Designing a minibinder against the bacterial enzyme HPPK

The target is 2-amino-4-hydroxy-6-hydroxymethyldihydropteridine pyrophosphokinase, or HPPK, an enzyme of bacterial folate synthesis. The site spans a helix near its N-terminus, the neighboring strand, and a stretch of loop and helix near its C-terminus.

Target sequence: MSGEHVFVSIGTNLGDRAGHLAFALRRLGALPGTRLEALSPVYETDPVGPPPQGPYLNAVASLRTRLAPRALLAALLGIERDAGRDRGVRNAARTLDLDVLLYGDLVLDEPGLVVPHPRLAERAFVLEPLAALAPARVHPLLGETIAALAERVRDPAAVRPWLGDDAAWRASLALGSTG

The starting minibinder, 76 residues long: QEEEEEEEEINEIIFNYLVLMYIGMAERAKSPKELKKVAENYLKLLRKDFKESGLEKDFERLEKVIREILEEKLKQ

The binder's first helix runs across this site, while residues from its second and third helices gather around target Arg26. All structures and binding changes here are computed, not measured. Each design is built on the best one so far, called the parent sequence, and compared with it. Substitutions are always in the binder.

The first design is N16L+L20I, in the first helix, where Asn16 touches target Ser172 and Leu20 rests against target Leu163 and Trp169. The predicted interaction with the target suffers greatly. The variant cannot be placed reliably, so there are no new contacts to read, and neither substitution can be blamed alone.

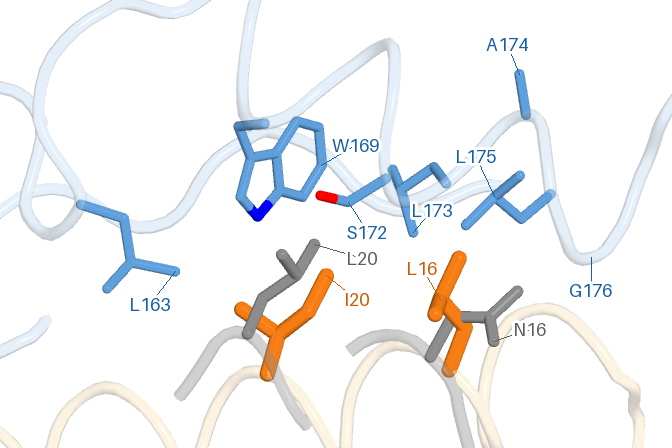
N16L+L20I near target Leu163, Trp169 and Ser172, with old side chains in gray, new ones in orange and target residues in blue. In every panel, a dashed line is a polar contact in that particular model; a bond that most other predictions lack is treated as absent in the text.

S53Y replaces a second-helix serine that hydrogen bonds to target Arg26. Against the parent sequence, modelled binding is far worse. No dependable arrangement of the complex emerges. A tyrosine ring may be too large to sit where the small serine does.

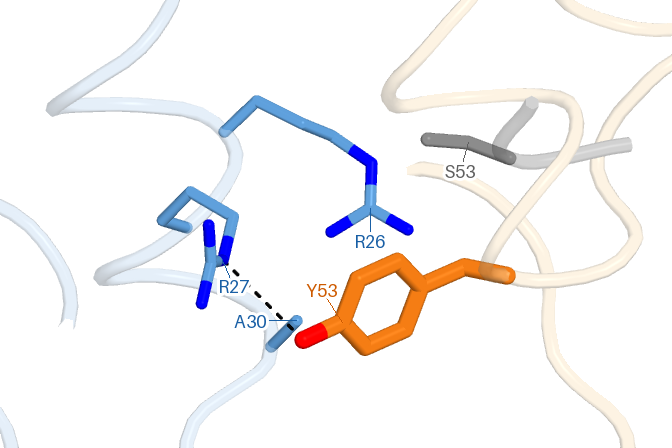
S53Y beside target Arg26, Arg27 and Ala30.

L20K+D49Q changes the leucine lying against target Leu163 and Trp169, along with a second-helix aspartate that touches target Phe23 and forms a salt bridge with Arg26. Scored against the target, the variant shows a large loss in predicted affinity. Its position on the site is uncertain. Putting a charge on a hydrophobic patch and removing one from a salt bridge could both be costly.

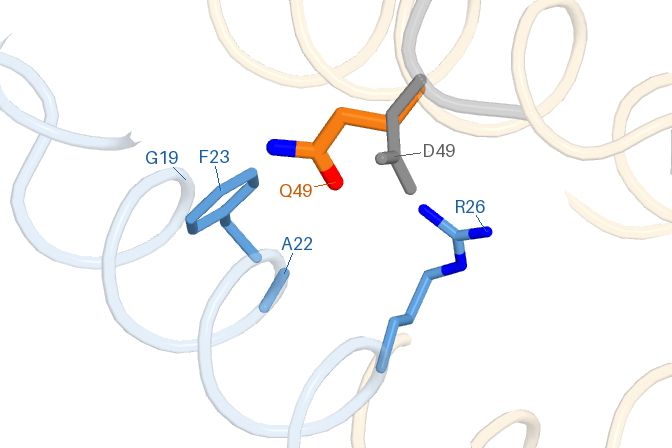
D49Q with target Ala22, Phe23 and Arg26.

The binder is next changed by Y17A, removing a first-helix ring that sits among target Leu25, Leu39, Val42, Trp169 and Leu173. What follows is an enhancement of predicted binding. The alanine only grazes target Leu25, Leu39 and Leu173, so the contacts do not explain the gain. Perhaps tyrosine crowds this hollow and alanine lets the helix settle. Y17A joins the parent sequence.

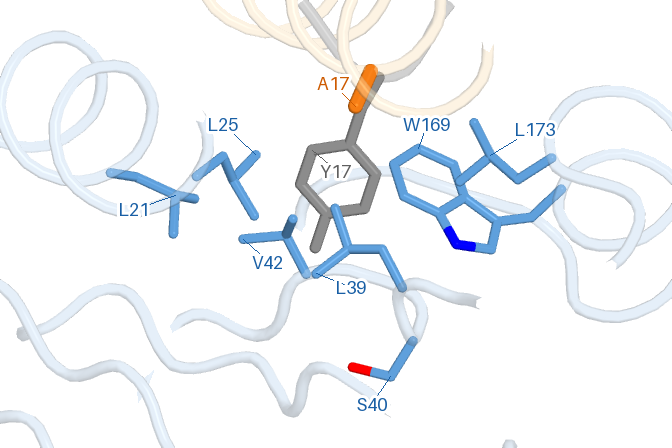
Y17A among target Leu25, Leu39, Val42, Trp169 and Leu173.

F50T replaces a second-helix phenylalanine that leans on target Arg26. The computed outcome is a strongly destabilized complex. Threonine hardly reaches the arginine, and a new salt bridge from binder Lys48 to target Asp86 does not compensate. The ring probably offers the arginine a broad surface that threonine cannot supply.

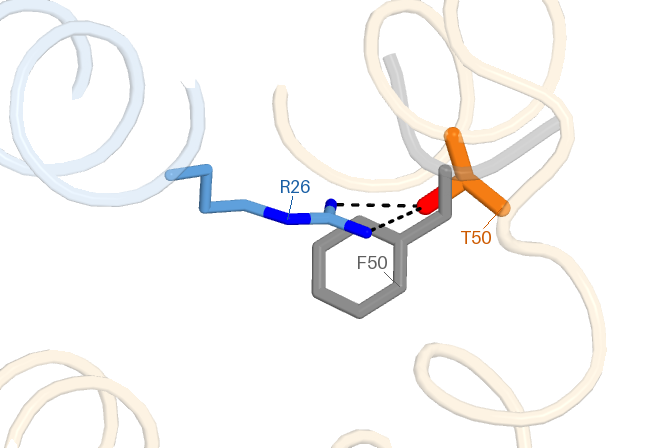
F50T next to target Arg26.

If we introduce S53A, removing the hydroxyl from the serine that hydrogen bonds to target Arg26, we see looser predicted binding. Alanine keeps only a faint contact. Since it adds no bulk, the missing hydrogen bond is the likely cause.

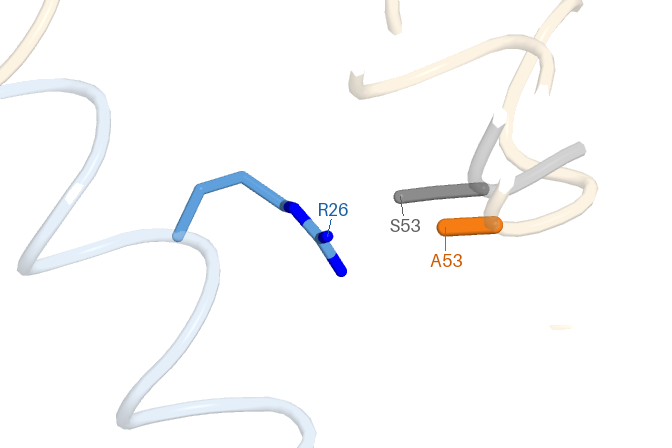
S53A next to target Arg26.

L18F+R28Y alters the first helix, where Leu18 touches target Ala22, and Arg28 lies against target Trp162 and hydrogen bonds to its backbone. The modelled interaction suffers badly. No trustworthy placement is found. Either new ring might fit poorly, but their effects cannot be separated.

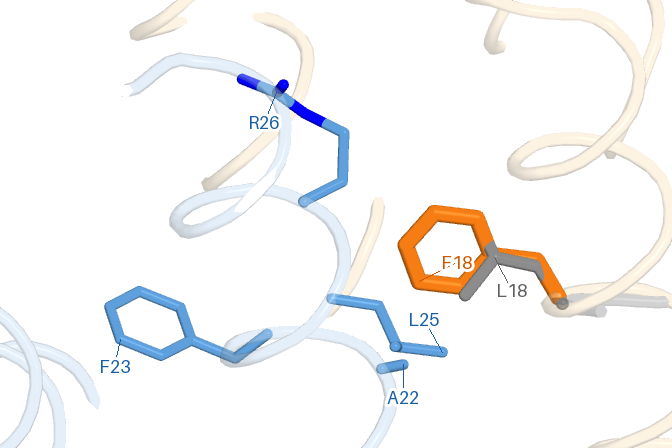
L18F, laid onto the parent's pose, near target Ala22, Phe23, Leu25 and Arg26.

R28Q changes only that arginine, with its hold on target Trp162. Compared with the parent sequence, predicted binding is about equivalent. Glutamine just brushes the tryptophan, while binder Leu18 gains contact with target Arg26 and binder Leu55 loses it. The arginine at position 28 apparently brings little net benefit. R28Q is not carried forward.

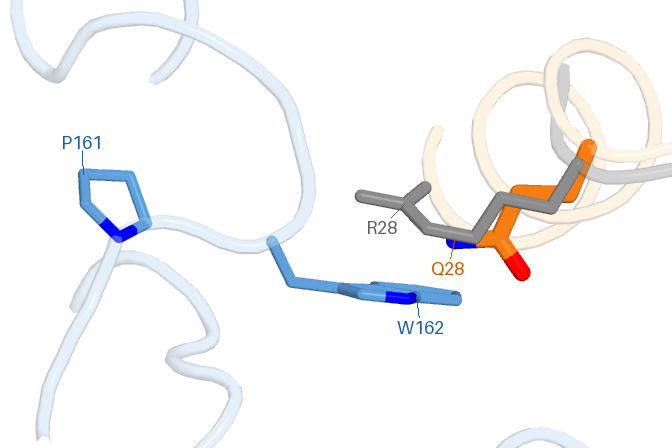
R28Q beside target Pro161 and Trp162.

E9F+R28Q pairs the same substitution with one at Glu9, a binder loop residue with no lasting target contact. This variant shows a loss in computed affinity. Gln28 now rests against target Trp162, and Phe9 finds no regular partner. Because R28Q alone is neutral, suspicion falls on E9F or the combination, though the contacts offer no explanation.

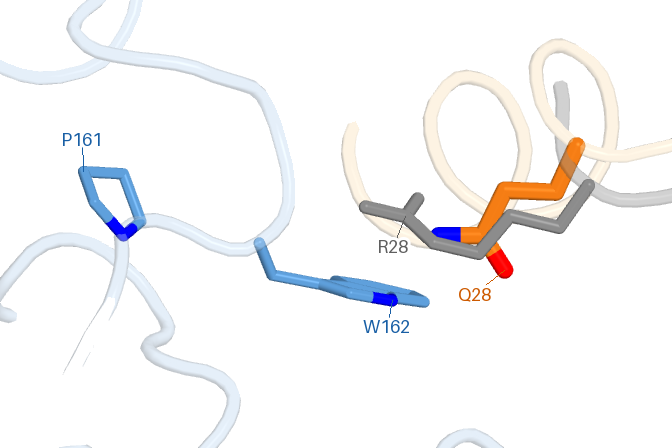
R28Q, from E9F+R28Q, beside target Pro161 and Trp162.

The binder is changed by D49W+S53Q, replacing both the salt bridge partner and the hydrogen bond partner of target Arg26. Severe impairment of predicted binding follows. The complex has no reliable geometry, plausibly because the polar grip on that arginine is disrupted.

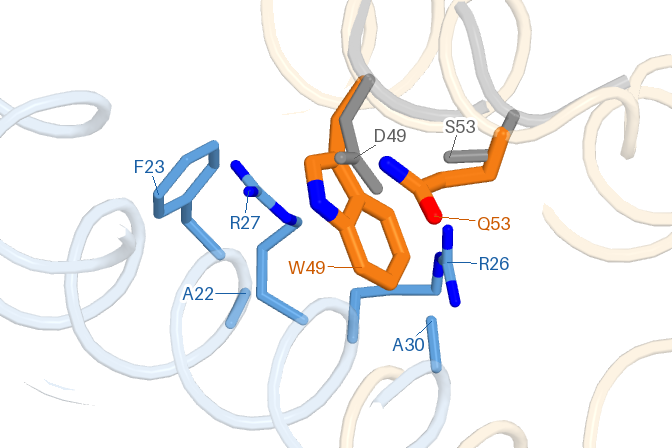
D49W+S53Q, laid onto the parent's pose, near target Phe23, Arg26 and Arg27.

M25L swaps a first-helix methionine that touches target Ala18 and Trp162. The predicted outcome is a less stable complex. Leucine keeps both partners, and binder Ile13 even gains contact with target Ala38, so lost contacts are not the explanation. The flexible, unbranched methionine may simply fit better.

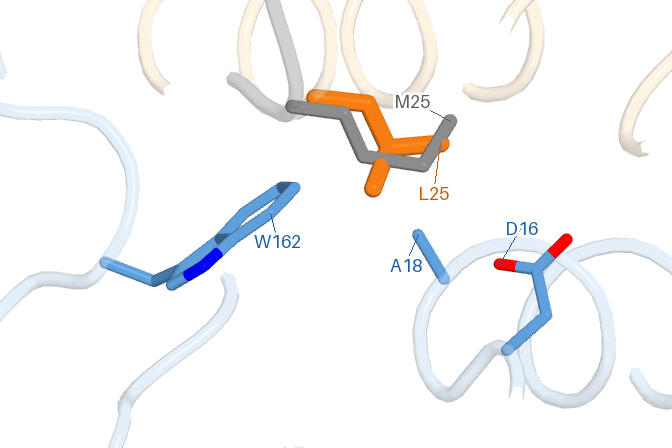
M25L with target Asp16, Ala18 and Trp162.

If we introduce R28E, reversing the charge of the arginine that holds target Trp162, we see much tighter predicted binding. Glutamate forms a salt bridge with target Arg17 while touching and hydrogen bonding to Trp162. Binder Asn16 and Leu18 gain contacts with target Leu173 and Arg26, respectively. Meanwhile binder Tyr42 and Leu45 leave target Gly19, and binder Leu55 draws back from target Arg26.

Since neutral glutamine changes little here, the new charge pairing probably drives the gain, outweighing any repulsion from nearby target Glu44. The parent sequence now carries Y17A+R28E.

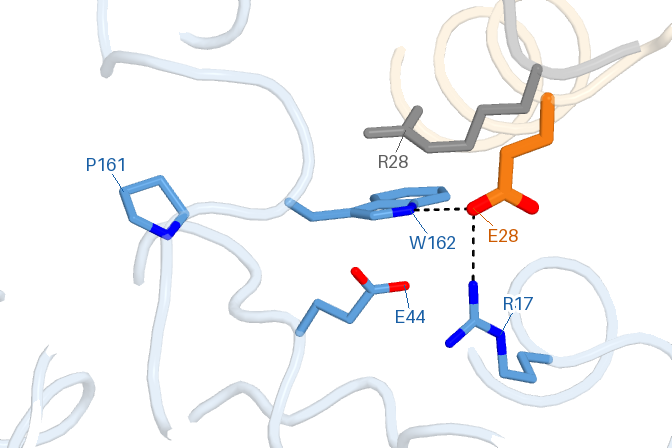
R28E with target Arg17, Glu44 and Trp162.

M21I+E27K stays in the first helix. Met21 contacts target Ala18, Leu21, Ala22 and Trp162, while Glu27 skims target Leu163. The predicted interaction benefits. Ile21 keeps the methionine's partners except target Trp162, whose backbone now accepts a hydrogen bond from Lys27. That bond, the more compact isoleucine, or both may be responsible. The pair enters the parent sequence.

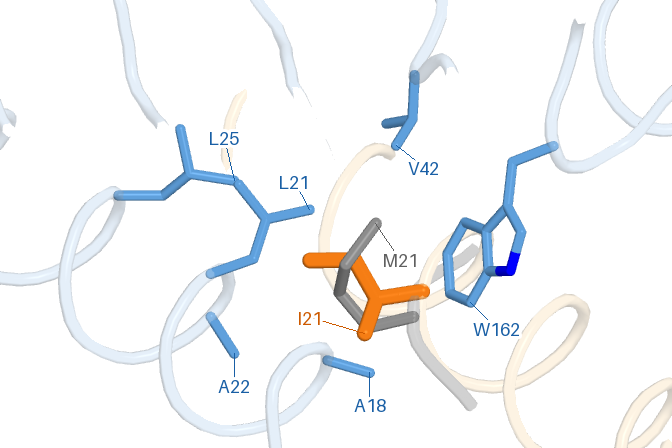
M21I among target Ala18, Leu21, Ala22 and Trp162.

I14Y+L55F enlarges first-helix Ile14, which sits against target Leu36, and third-helix Leu55, at the fringe of target Arg26. Relative to the parent sequence, modelled binding is far worse. Tyr14 meets target Leu25 and Arg26 instead, and Phe55 makes no consistent contact. Binder Asp49 presses against target Arg26, but binder Leu18 and Phe50 lose that arginine, and binder Tyr42 loses target Ala22. The added bulk seems to disturb the packing along the target helix.

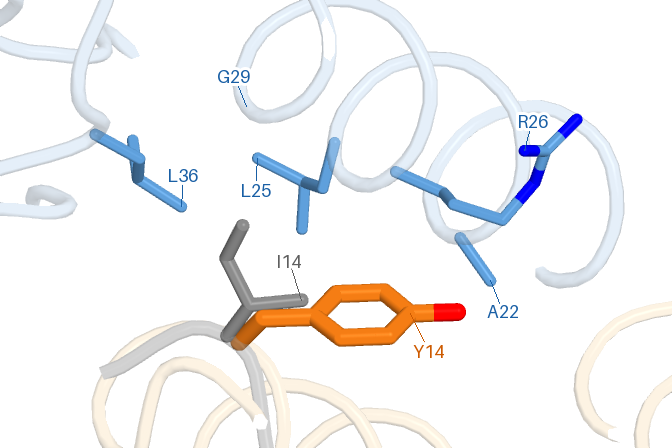
I14Y near target Leu25, Arg26 and Leu36.

M25F puts a ring in place of the methionine, which now rests on target Ala18. Scored against the target, the variant loses predicted affinity. Phenylalanine retains that contact and also reaches target Asp16, probably a poor neighbor for a hydrophobic ring. As with leucine, a less adaptable shape may be the problem.

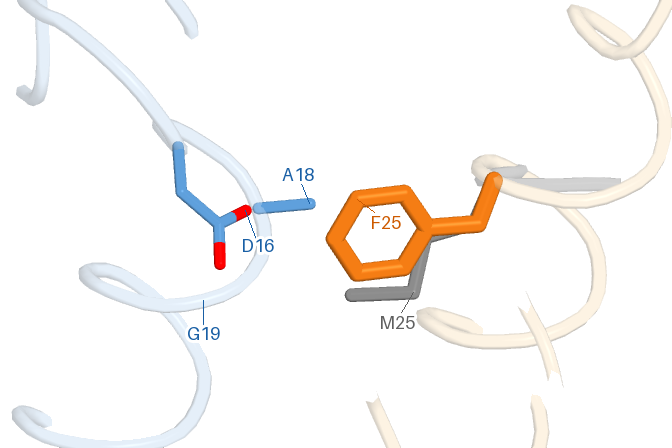
M25F near target Asp16, Ala18 and Gly19.

The binder is changed by L55D, at the leucine that lightly touches target Arg26. What follows is impaired binding in the prediction, even though the aspartate forms a salt bridge with the arginine. Binder Asp49 already pairs with it, so another acid may add too little to repay the cost of losing a hydrophobic side chain.

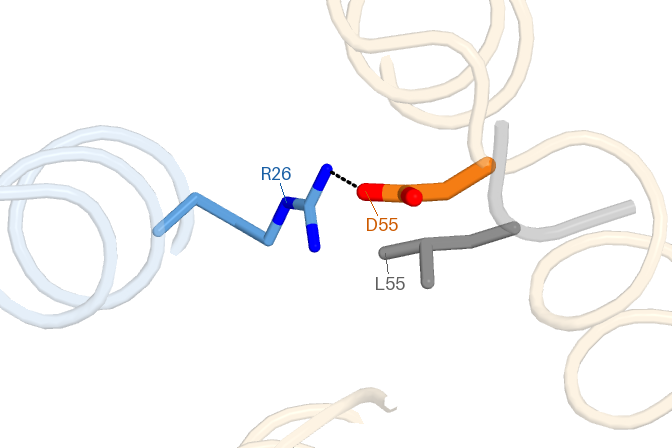
L55D next to target Arg26.

Y42S shrinks a second-helix tyrosine that lies against target Ala22. The computed outcome is a greatly destabilized complex. Serine has only glancing contact with target Asp16, Gly19 and Ala22, and the binder moves on the site. Binder Ile14 and Leu18 pick up target Leu25, and binder Leu20 trades target Leu163 for Ala168. Target Arg26 loses both its contact with binder Leu18 and its salt bridge with binder Asp49. The tyrosine probably helps hold the binder's orientation.

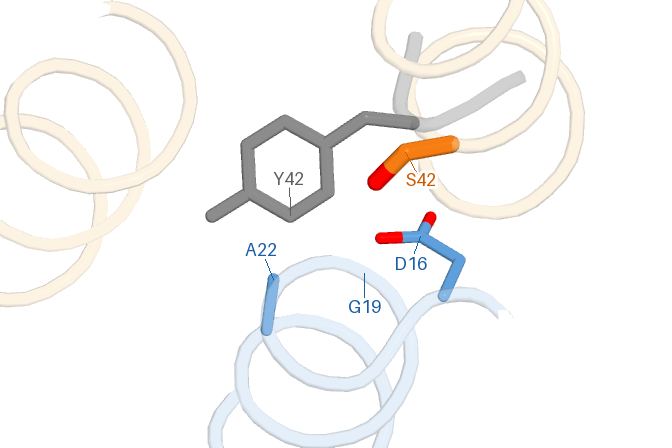
Y42S near target Asp16, Gly19 and Ala22, with the old binder laid onto the new pose.

The best design overall is Y17A+M21I+E27K+R28E. Its interface is modelled with confidence, and its predicted binding is far better than that of the starting minibinder.

Final sequence: QEEEEEEEEINEIIFNALVLIYIGMAKEAKSPKELKKVAENYLKLLRKDFKESGLEKDFERLEKVIREILEEKLKQ

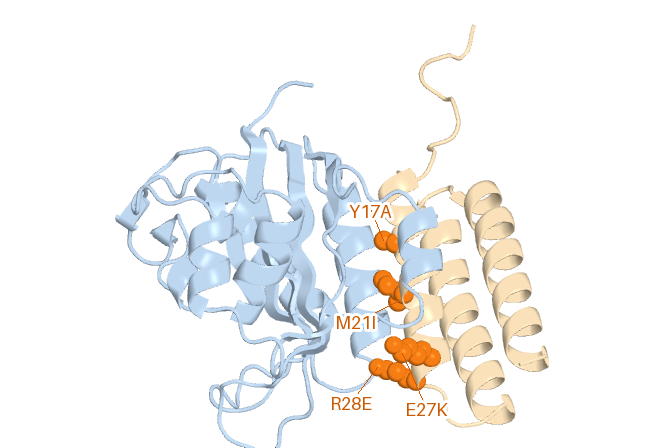
The final complex, with the target in pale blue, the binder in pale orange and side chains that differ from the start as orange spheres.

The predictions favor a binder that surrounds target Arg26 with an acid at position 49, an aromatic ring at 50 and a small hydrogen bonding side chain at 53, while binder Leu18 and Tyr42 cover target Ala22. Along the first helix, they favor a small residue at 17, a flexible methionine at 25 and a glutamate at 28 that reaches target Arg17 and Trp162. Isoleucine at 21 and lysine at 27 are favored as a pair. Hydrophobic binder residues at 13, 14, 19, 20 and 23 cover the target's strand and C-terminal stretch, and binder Asn11 hydrogen bonds to the backbone of target Leu36.

They disfavor trading the rings at 42 and 50 for small polar residues, putting a bulky ring at 53, using leucine or phenylalanine at 25, and adding an acid at 55. On this target, an extra contact or salt bridge does not guarantee better predicted binding, and each side chain needs the size and charge that suit its own neighborhood.